Editing a nanobody against Gar1

The target is the H/ACA RNA-protein complex protein Gar1 from Ignisphaera: MVWQYCFCGVTSLTTKPLGSVIHVTKSNYVIVKLSESHELPHVGVEVVNANNEVIGKVIDIIGPTAQPFAVIKPLKHTVTSLLKPTSFLFYRIPRKSGKKGRRHEL

The starting nanobody, numbered sequentially along its chain: QVQLQESGGGLVQAGGSLRLSCAASGRTIYDLTVGWFRQAPGKEREFVATVLNREDPIVYADFVKGRFTLSRDNAKNMVYLQMNSLKPEDTAVYYCGAEEDAYALDDPEDYDYWGQGTQVTVSS

Predicted starting complex, target first:
């Protein structure tokens, strides 16, 4: 009953763009330049690569409001050896129903 | 208004290859997120692969496992899906969809524009 479901009726995840890897720190955290002025990911979201393989989780959002960065804690140390600068990553959140709410703001 | 047209479907033996094309008009493909989805009889429309607007990153569904390659040609206003190592379970109608915002890449309900679909049939 633990991590498999959110236990609040959400049955599926959807994939959103996160951004490009710019650096892997000496402490083995992955720094990602977030795409444009997208909706910011929440801390704790799962991060995947282009092949839908899990990389790790967002643990922090840093940097100026005009250009935020995500800090990713990798699932394993070996995951970072496969990441290169400019690798593009994605994140997953529970699927939202209904019309696209983002267009409503325009 | 965006209009999309798929082509390149057909009958192929298992292990074979097909290249699907999605031609767009009304808008520059560079400004659109364009995705491929498929629907087999008795199933819901399933995500295959999407390329983001303006940034060219591509994401694939887990089942693709390196067999398909999506590409975009801005000069011809086309998106292509190269399908290799085809299996009978890849049999479906393939649709290209487009959206102006990069909101939910693998959710067909977030795509505003759709083509008519092209049939892919993989025989064993």
């Amino acid at each position: 009953m633990v991590w498999q479901y959110c236990f609040c009726g959400v049955t599926s995840l959807t994939t959103k763009p996160l951004g490009s890897v710019i650096h892997v720190t000496k402490s083995n955290y992955v720094i990602v330049k977030l795409s444009e002025s997208h909706e910011l990911p929440h801390v704790g979201v799962e991060v995947v690569n282009a092949n839908n393989e899990v990389i790790g989780k967002v643990i922090d959002i840093i940097g100026p409001t005009a250009q935020p960065f995500a800090v990713i804690k990798p699932l394993k140390h070996t995951v970072t050896s496969l990441l290169k600068p400019t690798s593009f990553l994605f994140y997953r959140i529970p699927r939202k129903s209904g019309k696209k709410g983002r267009r409503h703001e325009l | 208004q965006v209009q999309l047209q798929e082509s390149g479907g057909g009958l192929v033996q298992a292990g074979g290859s097909l290249r699907l094309s999605c031609a767009a008009s009304g808008r520059t493909i560079y400004d659109l997120t364009v995705g491929w989805f498929r629907q087999a009889p008795g199933k819901e429309r399933e995500f295959v692969a999407t390329v983001l607007n303006r940034e060219d990153p591509i994401v694939y569904a887990d089942f693709v496992k390196g067999r398909f390659t999506l590409s975009r040609d801005n000069a011809k206003n086309m998106v292509y899906l190269q399908m290799n190592s085809l299996k009978p379970e890849d049999t479906a109608v393939y649709y290209c969809g487009a959206e102006e915002d990069a909101y939910a890449l693998d959710d067909p309900e977030d795509y505003d524009y759709w083509g008519q679909g092209t049939q892919v049939t993989v025989s064993s």

Nothing here is measured in the laboratory; all structures and effects on binding are computed predictions.

Compared with the starting nanobody, our parent sequence, does a candidate with Glu99→Asp, Tyr103→Asn, Asp106→Asn and Asp107→Gln bind better? All four sit in the binder's CDR3 loop, and their contacts are unknown because the parent cannot be placed reliably on Gar1. No, predicted binding declines. The candidate sheds two negative charges and an aromatic ring, but its position is uncertain too, so no contact explains the loss.

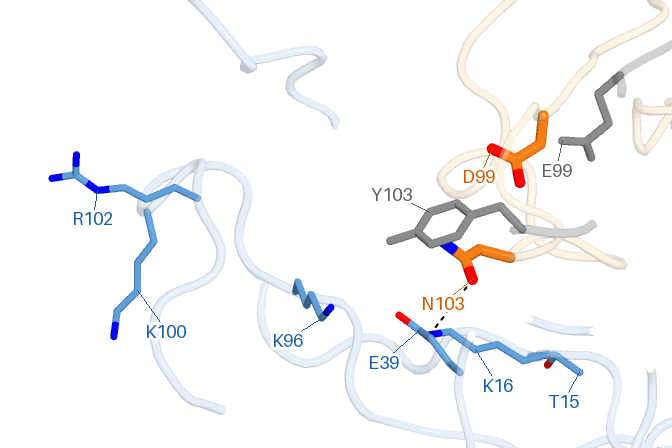
Tyr103→Asn and Glu99→Asp with Gar1's Lys16, Glu39 and Arg102, showing old side chains in gray, new ones in orange and target residues in blue. In every panel, a dashed line is a polar contact in that particular model; the text follows the consensus of the predictions, so the two can differ.

Could Leu52→Asp and Val59→Leu in CDR2, with Ala104→Asn and Leu105→Ile in CDR3, give the binder a tighter hold? The original residues are all nonpolar, with no known partners. No, the modelled hold is looser. Two positions become polar, but without a trustworthy complex the blame cannot be assigned.

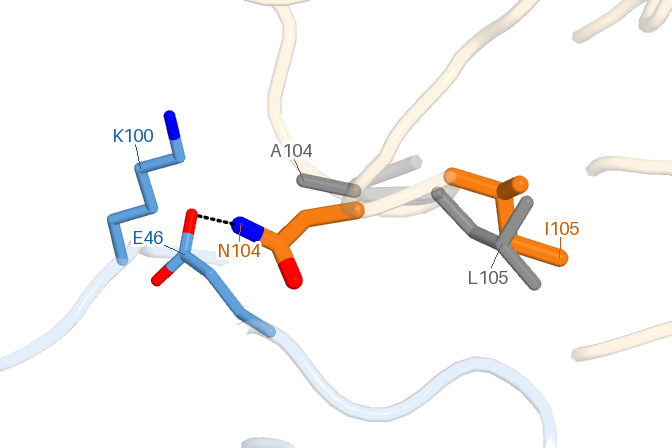
Leu105→Ile and Ala104→Asn with Gar1's Glu46 and Lys100, the old binder laid onto the new pose.

Does Asp106→Asn alone help or harm binding? This CDR3 aspartate has no established contacts. It harms, by prediction. The edit removes a charge while keeping nearly the same shape, but the binding arrangement stays unresolved, as does the reason.

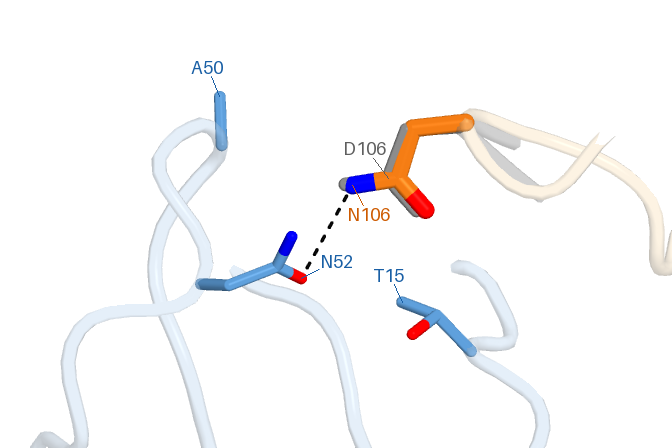
Asp106→Asn with Gar1's Thr15, Ala50 and Asn52, the old binder laid onto the new pose.

If we introduce Ile58→Arg in CDR2, with Tyr103→Leu, Leu105→Val and Asp110→Asn in CDR3, should we expect improvement? What these residues touch in the parent is unknown. No, expect a decline. The binder becomes more positive and two CDR3 side chains shrink, yet no dependable interface emerges to show which change matters.

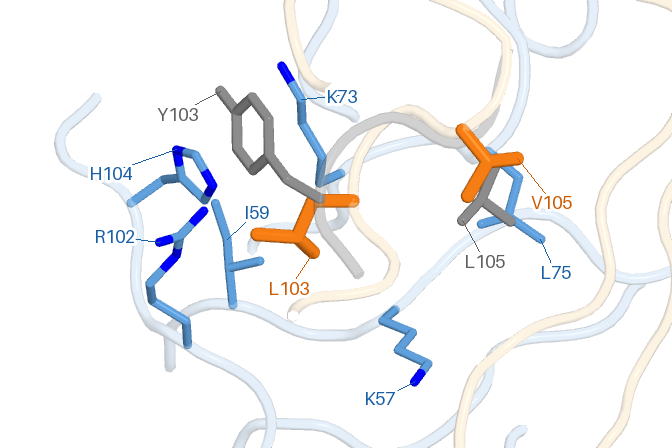
Tyr103→Leu and Leu105→Val with Gar1's Lys57, Ile59 and Leu75, the old binder laid onto the new pose.

Is Pro57→Leu in CDR2, joined by Asp101→Phe, Ala102→Val and Tyr103→Phe in CDR3, a favourable change? These positions also lack assigned partners. No, it is predicted to be unfavourable. The added hydrophobic surface does not settle the binder onto any clear site.

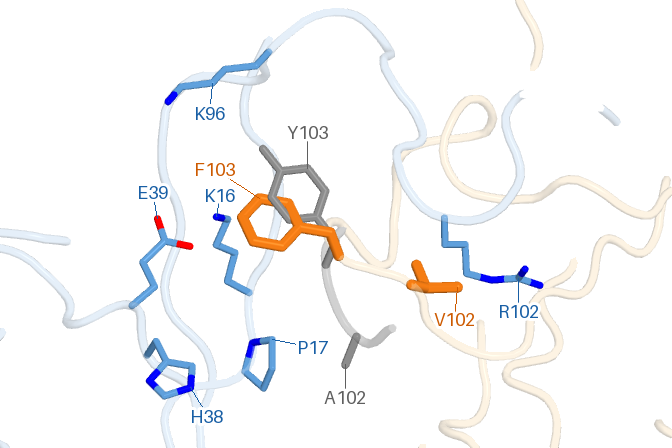
Tyr103→Phe and Ala102→Val with Gar1's Lys16, Pro17, His38 and Glu39.

Should Leu105→Gln, which replaces a hydrophobic CDR3 residue of unknown contacts, be considered a downgrade? Yes, a computed downgrade. The leucine may offer useful nonpolar surface, though that is a guess while neither version has a credible placement.

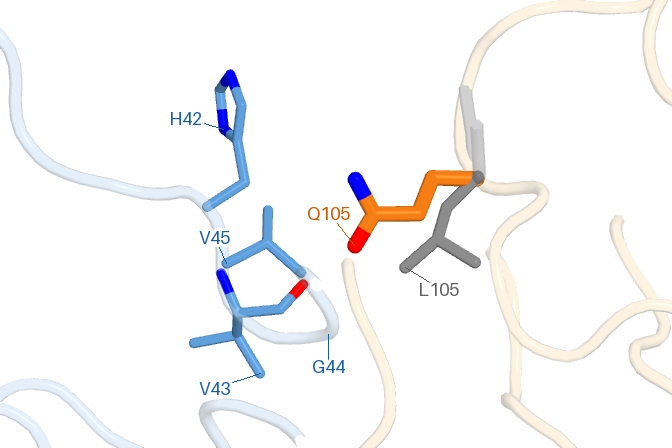
Leu105→Gln with Gar1's His42, Val43 and Val45, the old binder laid onto the new pose.

Compared with the parent sequence, does the Val59→Met version bind better? This CDR2 valine has no identifiable partner. Yes, predicted binding improves, and the binder now has a defined position, with Met59 resting against Gar1's Thr15 and Phe90. Methionine is longer and more flexible than valine, which probably lets it reach and fit the aromatic ring. This candidate becomes the parent sequence.

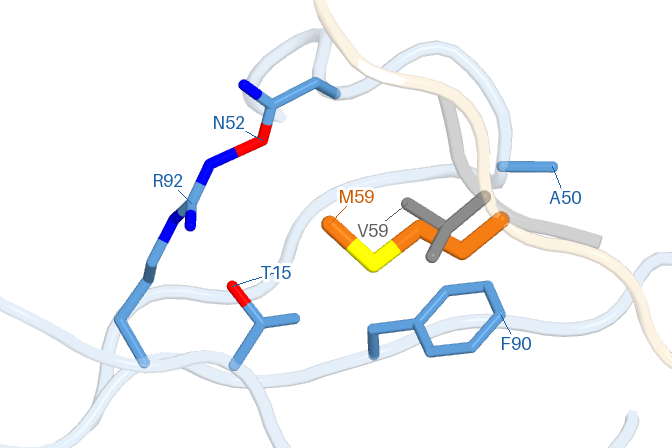
Val59→Met with Gar1's Thr15, Ala50, Asn52 and Phe90.

Could Pro57→Gly tighten the hold? In the parent, this CDR2 proline lies against Gar1's Phe88. Yes, the modelled hold is tighter. Gly57 only grazes the target's Phe88 and Phe90, but its neighbours gain: binder Glu55 now meets Phe88, and Met59 reaches Gar1's Asn52. Removing the rigid ring plausibly lets the loop settle more snugly. The glycine is carried forward.

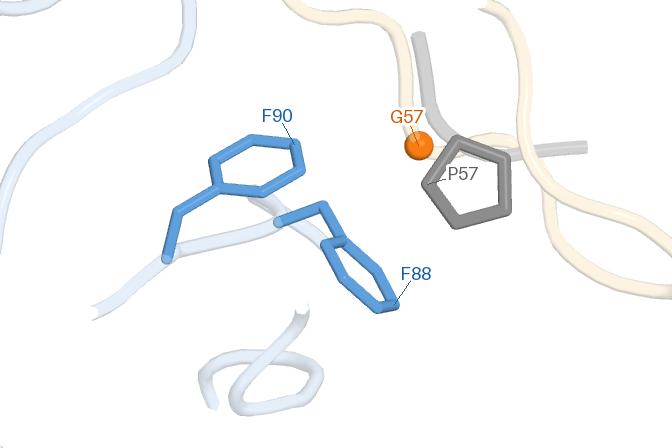
Pro57→Gly with Gar1's Phe88 and Phe90.

Does Gly57→Thr help or harm, at a spot where the glycine just brushes Gar1's Phe88 and Phe90? It harms, and the predicted loss is large. Thr57 presses on both rings and binder Glu109 gains a salt bridge to the target's Arg95, but Glu55 loses its contact with Phe88. Since glycine beats both proline and threonine, the loop probably needs either the space or the backbone freedom that glycine gives. More contact at one position need not mean a better fit, and Gly57 stays.

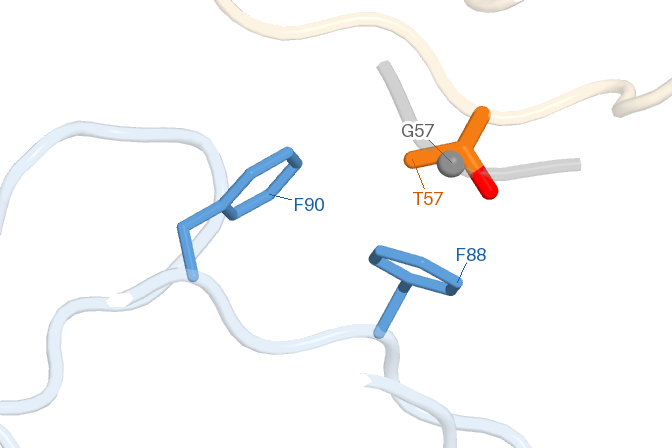
Gly57→Thr with Gar1's Phe88 and Phe90.

If we introduce Tyr103→Phe, should we expect the binder to improve? This CDR3 tyrosine lies against Gar1's Lys16, Glu39 and Arg102, and hydrogen-bonds to Glu39. No, expect no meaningful change. Phe103 stays on the target's Lys16 and picks up His38, while the Glu39 and Arg102 contacts go. The hydrogen bond seems to be worth little, or else the new packing makes up for it. The parent keeps its tyrosine.

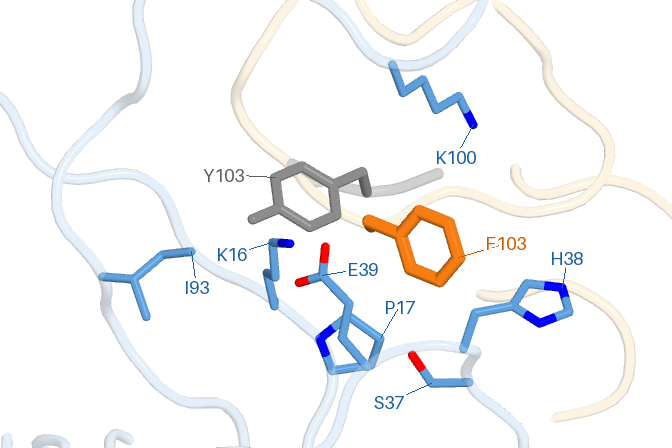
Tyr103→Phe with Gar1's Lys16, His38 and Glu39.

Is the CDR3 pair Tyr103→Asp and Asp110→Glu favourable for binding? Tyr103 has the contacts just described, and Asp110 forms a salt bridge with Gar1's Arg102. Yes, it is predicted to be favourable. Asp103 forms a salt bridge with the target's Lys16, while Glu110 trades Arg102 for a hydrogen bond to the backbone of the target's Lys99. Binder Met59 slips away from Gar1's Asn52. A carboxylate suits a neighbouring lysine, and glutamate's extra reach may also help, but the two edits cannot be credited separately. Both enter the parent sequence.

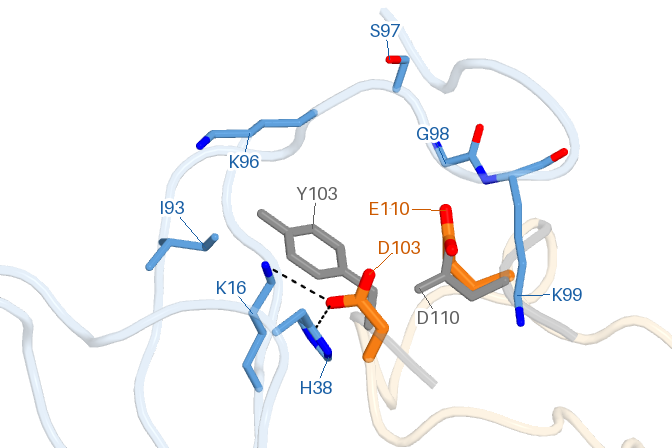
Tyr103→Asp and Asp110→Glu with Gar1's Lys16, His38 and Lys99.

Should Asp56→Asn count as a downgrade, given that this CDR2 aspartate makes no lasting contact with Gar1? No, it is essentially a lateral move in the predictions. Asn56 also stays clear of the target, which probably explains why the charge matters so little. The edit is not kept.

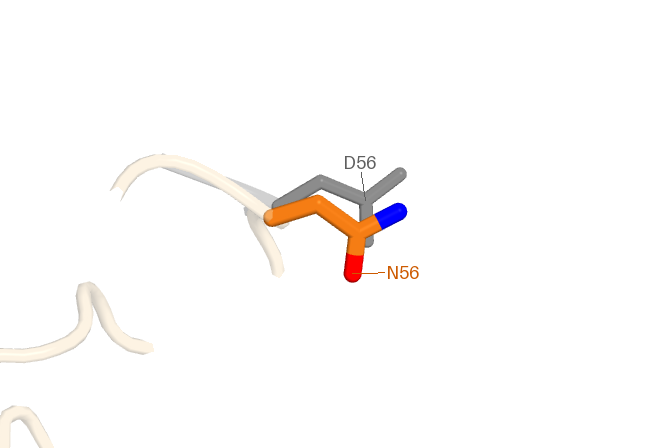
Asp56→Asn, with no target residue close enough to be drawn.

Set against the parent sequence, does the Glu55→Leu version bind better? The CDR2 glutamate leans on Gar1's Phe88. No, predicted binding declines. Leu55 leans on the same ring, and although leucine looks like a natural partner for phenylalanine, it finds no additional one. The contacts do not explain the drop, and the parent is unchanged.

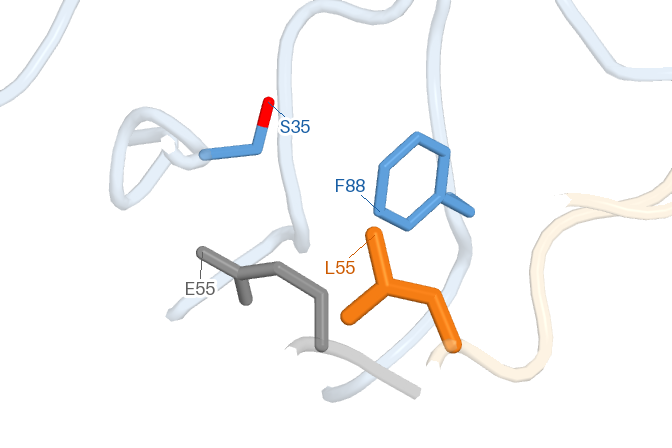
Glu55→Leu with Gar1's Ser35 and Phe88.

Could Leu52→Val and Ile58→Val in CDR2, with Glu99→Ser and Asp103→Leu in CDR3, give a tighter hold? Leu52 sits against Gar1's Pro17 and Phe88, Ile58 skims its Ala50 and Phe90, Glu99 skims its Lys99, and Asp103 pairs with its Lys16. No, the modelled hold stays similar.

The shorter Val52 keeps only Pro17, Val58 makes the same light contacts, and Ser99 has no steady partner. Leu103 exchanges the salt bridge for packing on the target's Lys16 and His38. Elsewhere, binder Asp62 gains a hydrogen bond to Gar1's Asn52, and Asp106 gains a salt bridge to Arg95 while giving up packing and a hydrogen bond at Thr15. Gains and losses may cancel, and the Lys16 salt bridge appears replaceable. None of these edits is retained.

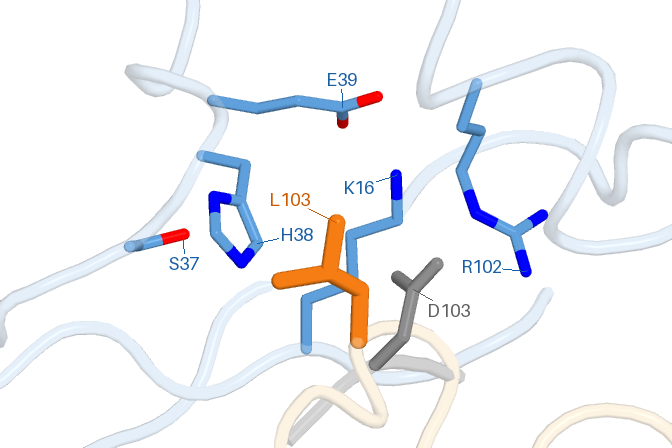
Asp103→Leu with Gar1's Lys16, His38 and Glu39.

Does the CDR3 set Asp101→Ser, Asp107→Gly, Pro108→Tyr and Tyr111→Arg help or harm? Of the four, only Asp107 engages Gar1 steadily, through a salt bridge to Arg95. It is predicted to harm. Gly107 hardly reaches Arg95, and the other three new residues find no stable partners. The binder shifts: its Ala104 leaves the target's Thr14, although Met59, Ala102 and Asp103 gain contacts with Gar1's Asn52, Pro17 and Lys16, respectively. The lost salt bridge is a plausible cause, but removing the proline could also reshape the loop. The parent stands.

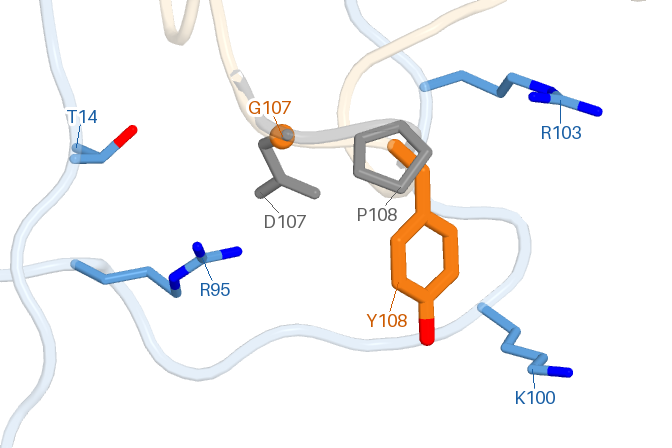
Asp107→Gly and Pro108→Tyr with Gar1's Thr14, Arg95 and Lys100.

If we introduce Glu55→Leu in CDR2, with Glu99→Lys, Asp106→Asn and Asp107→Trp in CDR3, should we expect improvement? Glu55 touches Gar1's Phe88, and Glu99 grazes its Lys99. Asp106 lies along the target's Thr14 and Thr15, hydrogen-bonding to both, and Asp107 pairs with its Arg95. Yes, improvement is expected, and all four edits are kept.

Trp107 spreads across Gar1's Ser12, Leu13, Thr14 and Arg95, with hydrogen bonds to Thr14 and the Leu13 backbone. Asn106 stays against both threonines and bonds to the backbone of Leu13 and Thr15. Leu55 remains on Phe88, while the binder's Lys99 makes no lasting contact. Met59 adds the target's Ala50 and Asn52, though Ala104 loses Thr14 and Asp103 comes close to the like-charged Glu39 of Gar1.

Tryptophan's broad ring, which can both pack and donate a hydrogen bond, is a likely contributor, but it is never tried alone. Glu55→Leu and Asp106→Asn each fare worse as single edits in earlier parents, so they either depend on context or are carried by their companions.

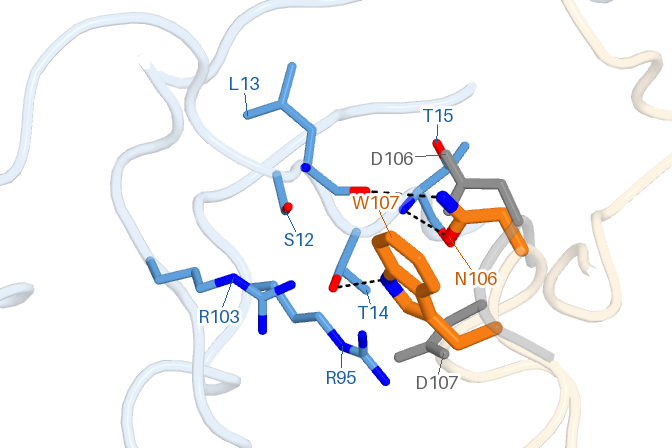
Asp107→Trp and Asp106→Asn with Gar1's Ser12, Leu13, Thr14, Thr15 and Arg95.

This last candidate is the best overall, with a confidently modelled interface and far better predicted binding than the start. It carries Glu55→Leu, Pro57→Gly, Val59→Met, Glu99→Lys, Tyr103→Asp, Asp106→Asn, Asp107→Trp and Asp110→Glu.

Its sequence is: QVQLQESGGGLVQAGGSLRLSCAASGRTIYDLTVGWFRQAPGKEREFVATVLNRLDGIMYADFVKGRFTLSRDNAKNMVYLQMNSLKPEDTAVYYCGAKEDADALNWPEEYDYWGQGTQVTVSS

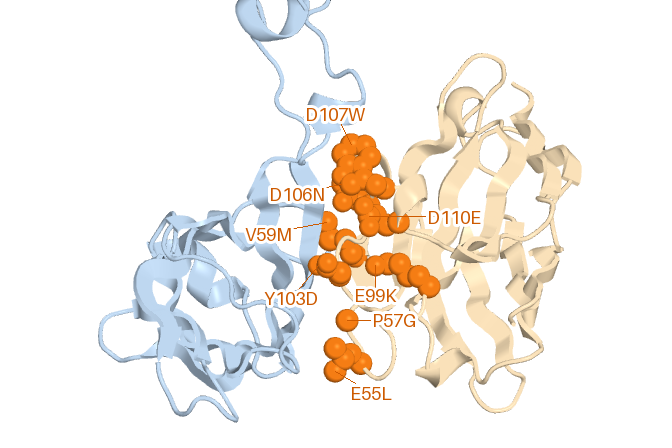
The whole final complex, with Gar1 in pale blue, the binder in pale orange and side chains that differ from the start as orange spheres.

For Gar1, the predictions favour a binder that covers the nonpolar patch of Pro17, Phe88 and Phe90 and hydrogen-bonds along the stretch from Leu13 to Thr15. In CDR2, the clearest preferences are a long, flexible hydrophobic residue at 59, here methionine, and glycine at 57. Binder Leu52 and Leu105 add cover on the patch, while backbone hydrogen bonds join Leu105 to Gar1's Thr15 and framework Tyr60 to its Ala50.

In CDR3, the best design has a small polar side chain at 106, a large aromatic at 107, and acids at 103 and 109 facing the target's Lys16 and Arg95. The edits among these succeed only as parts of groups, and position 103 also appears to tolerate aromatic or aliphatic packing. The predictions argue against threonine or proline at 57, against leucine at 55 as a lone edit, and, less certainly, against glutamine at 105 or losing the side chain at 107.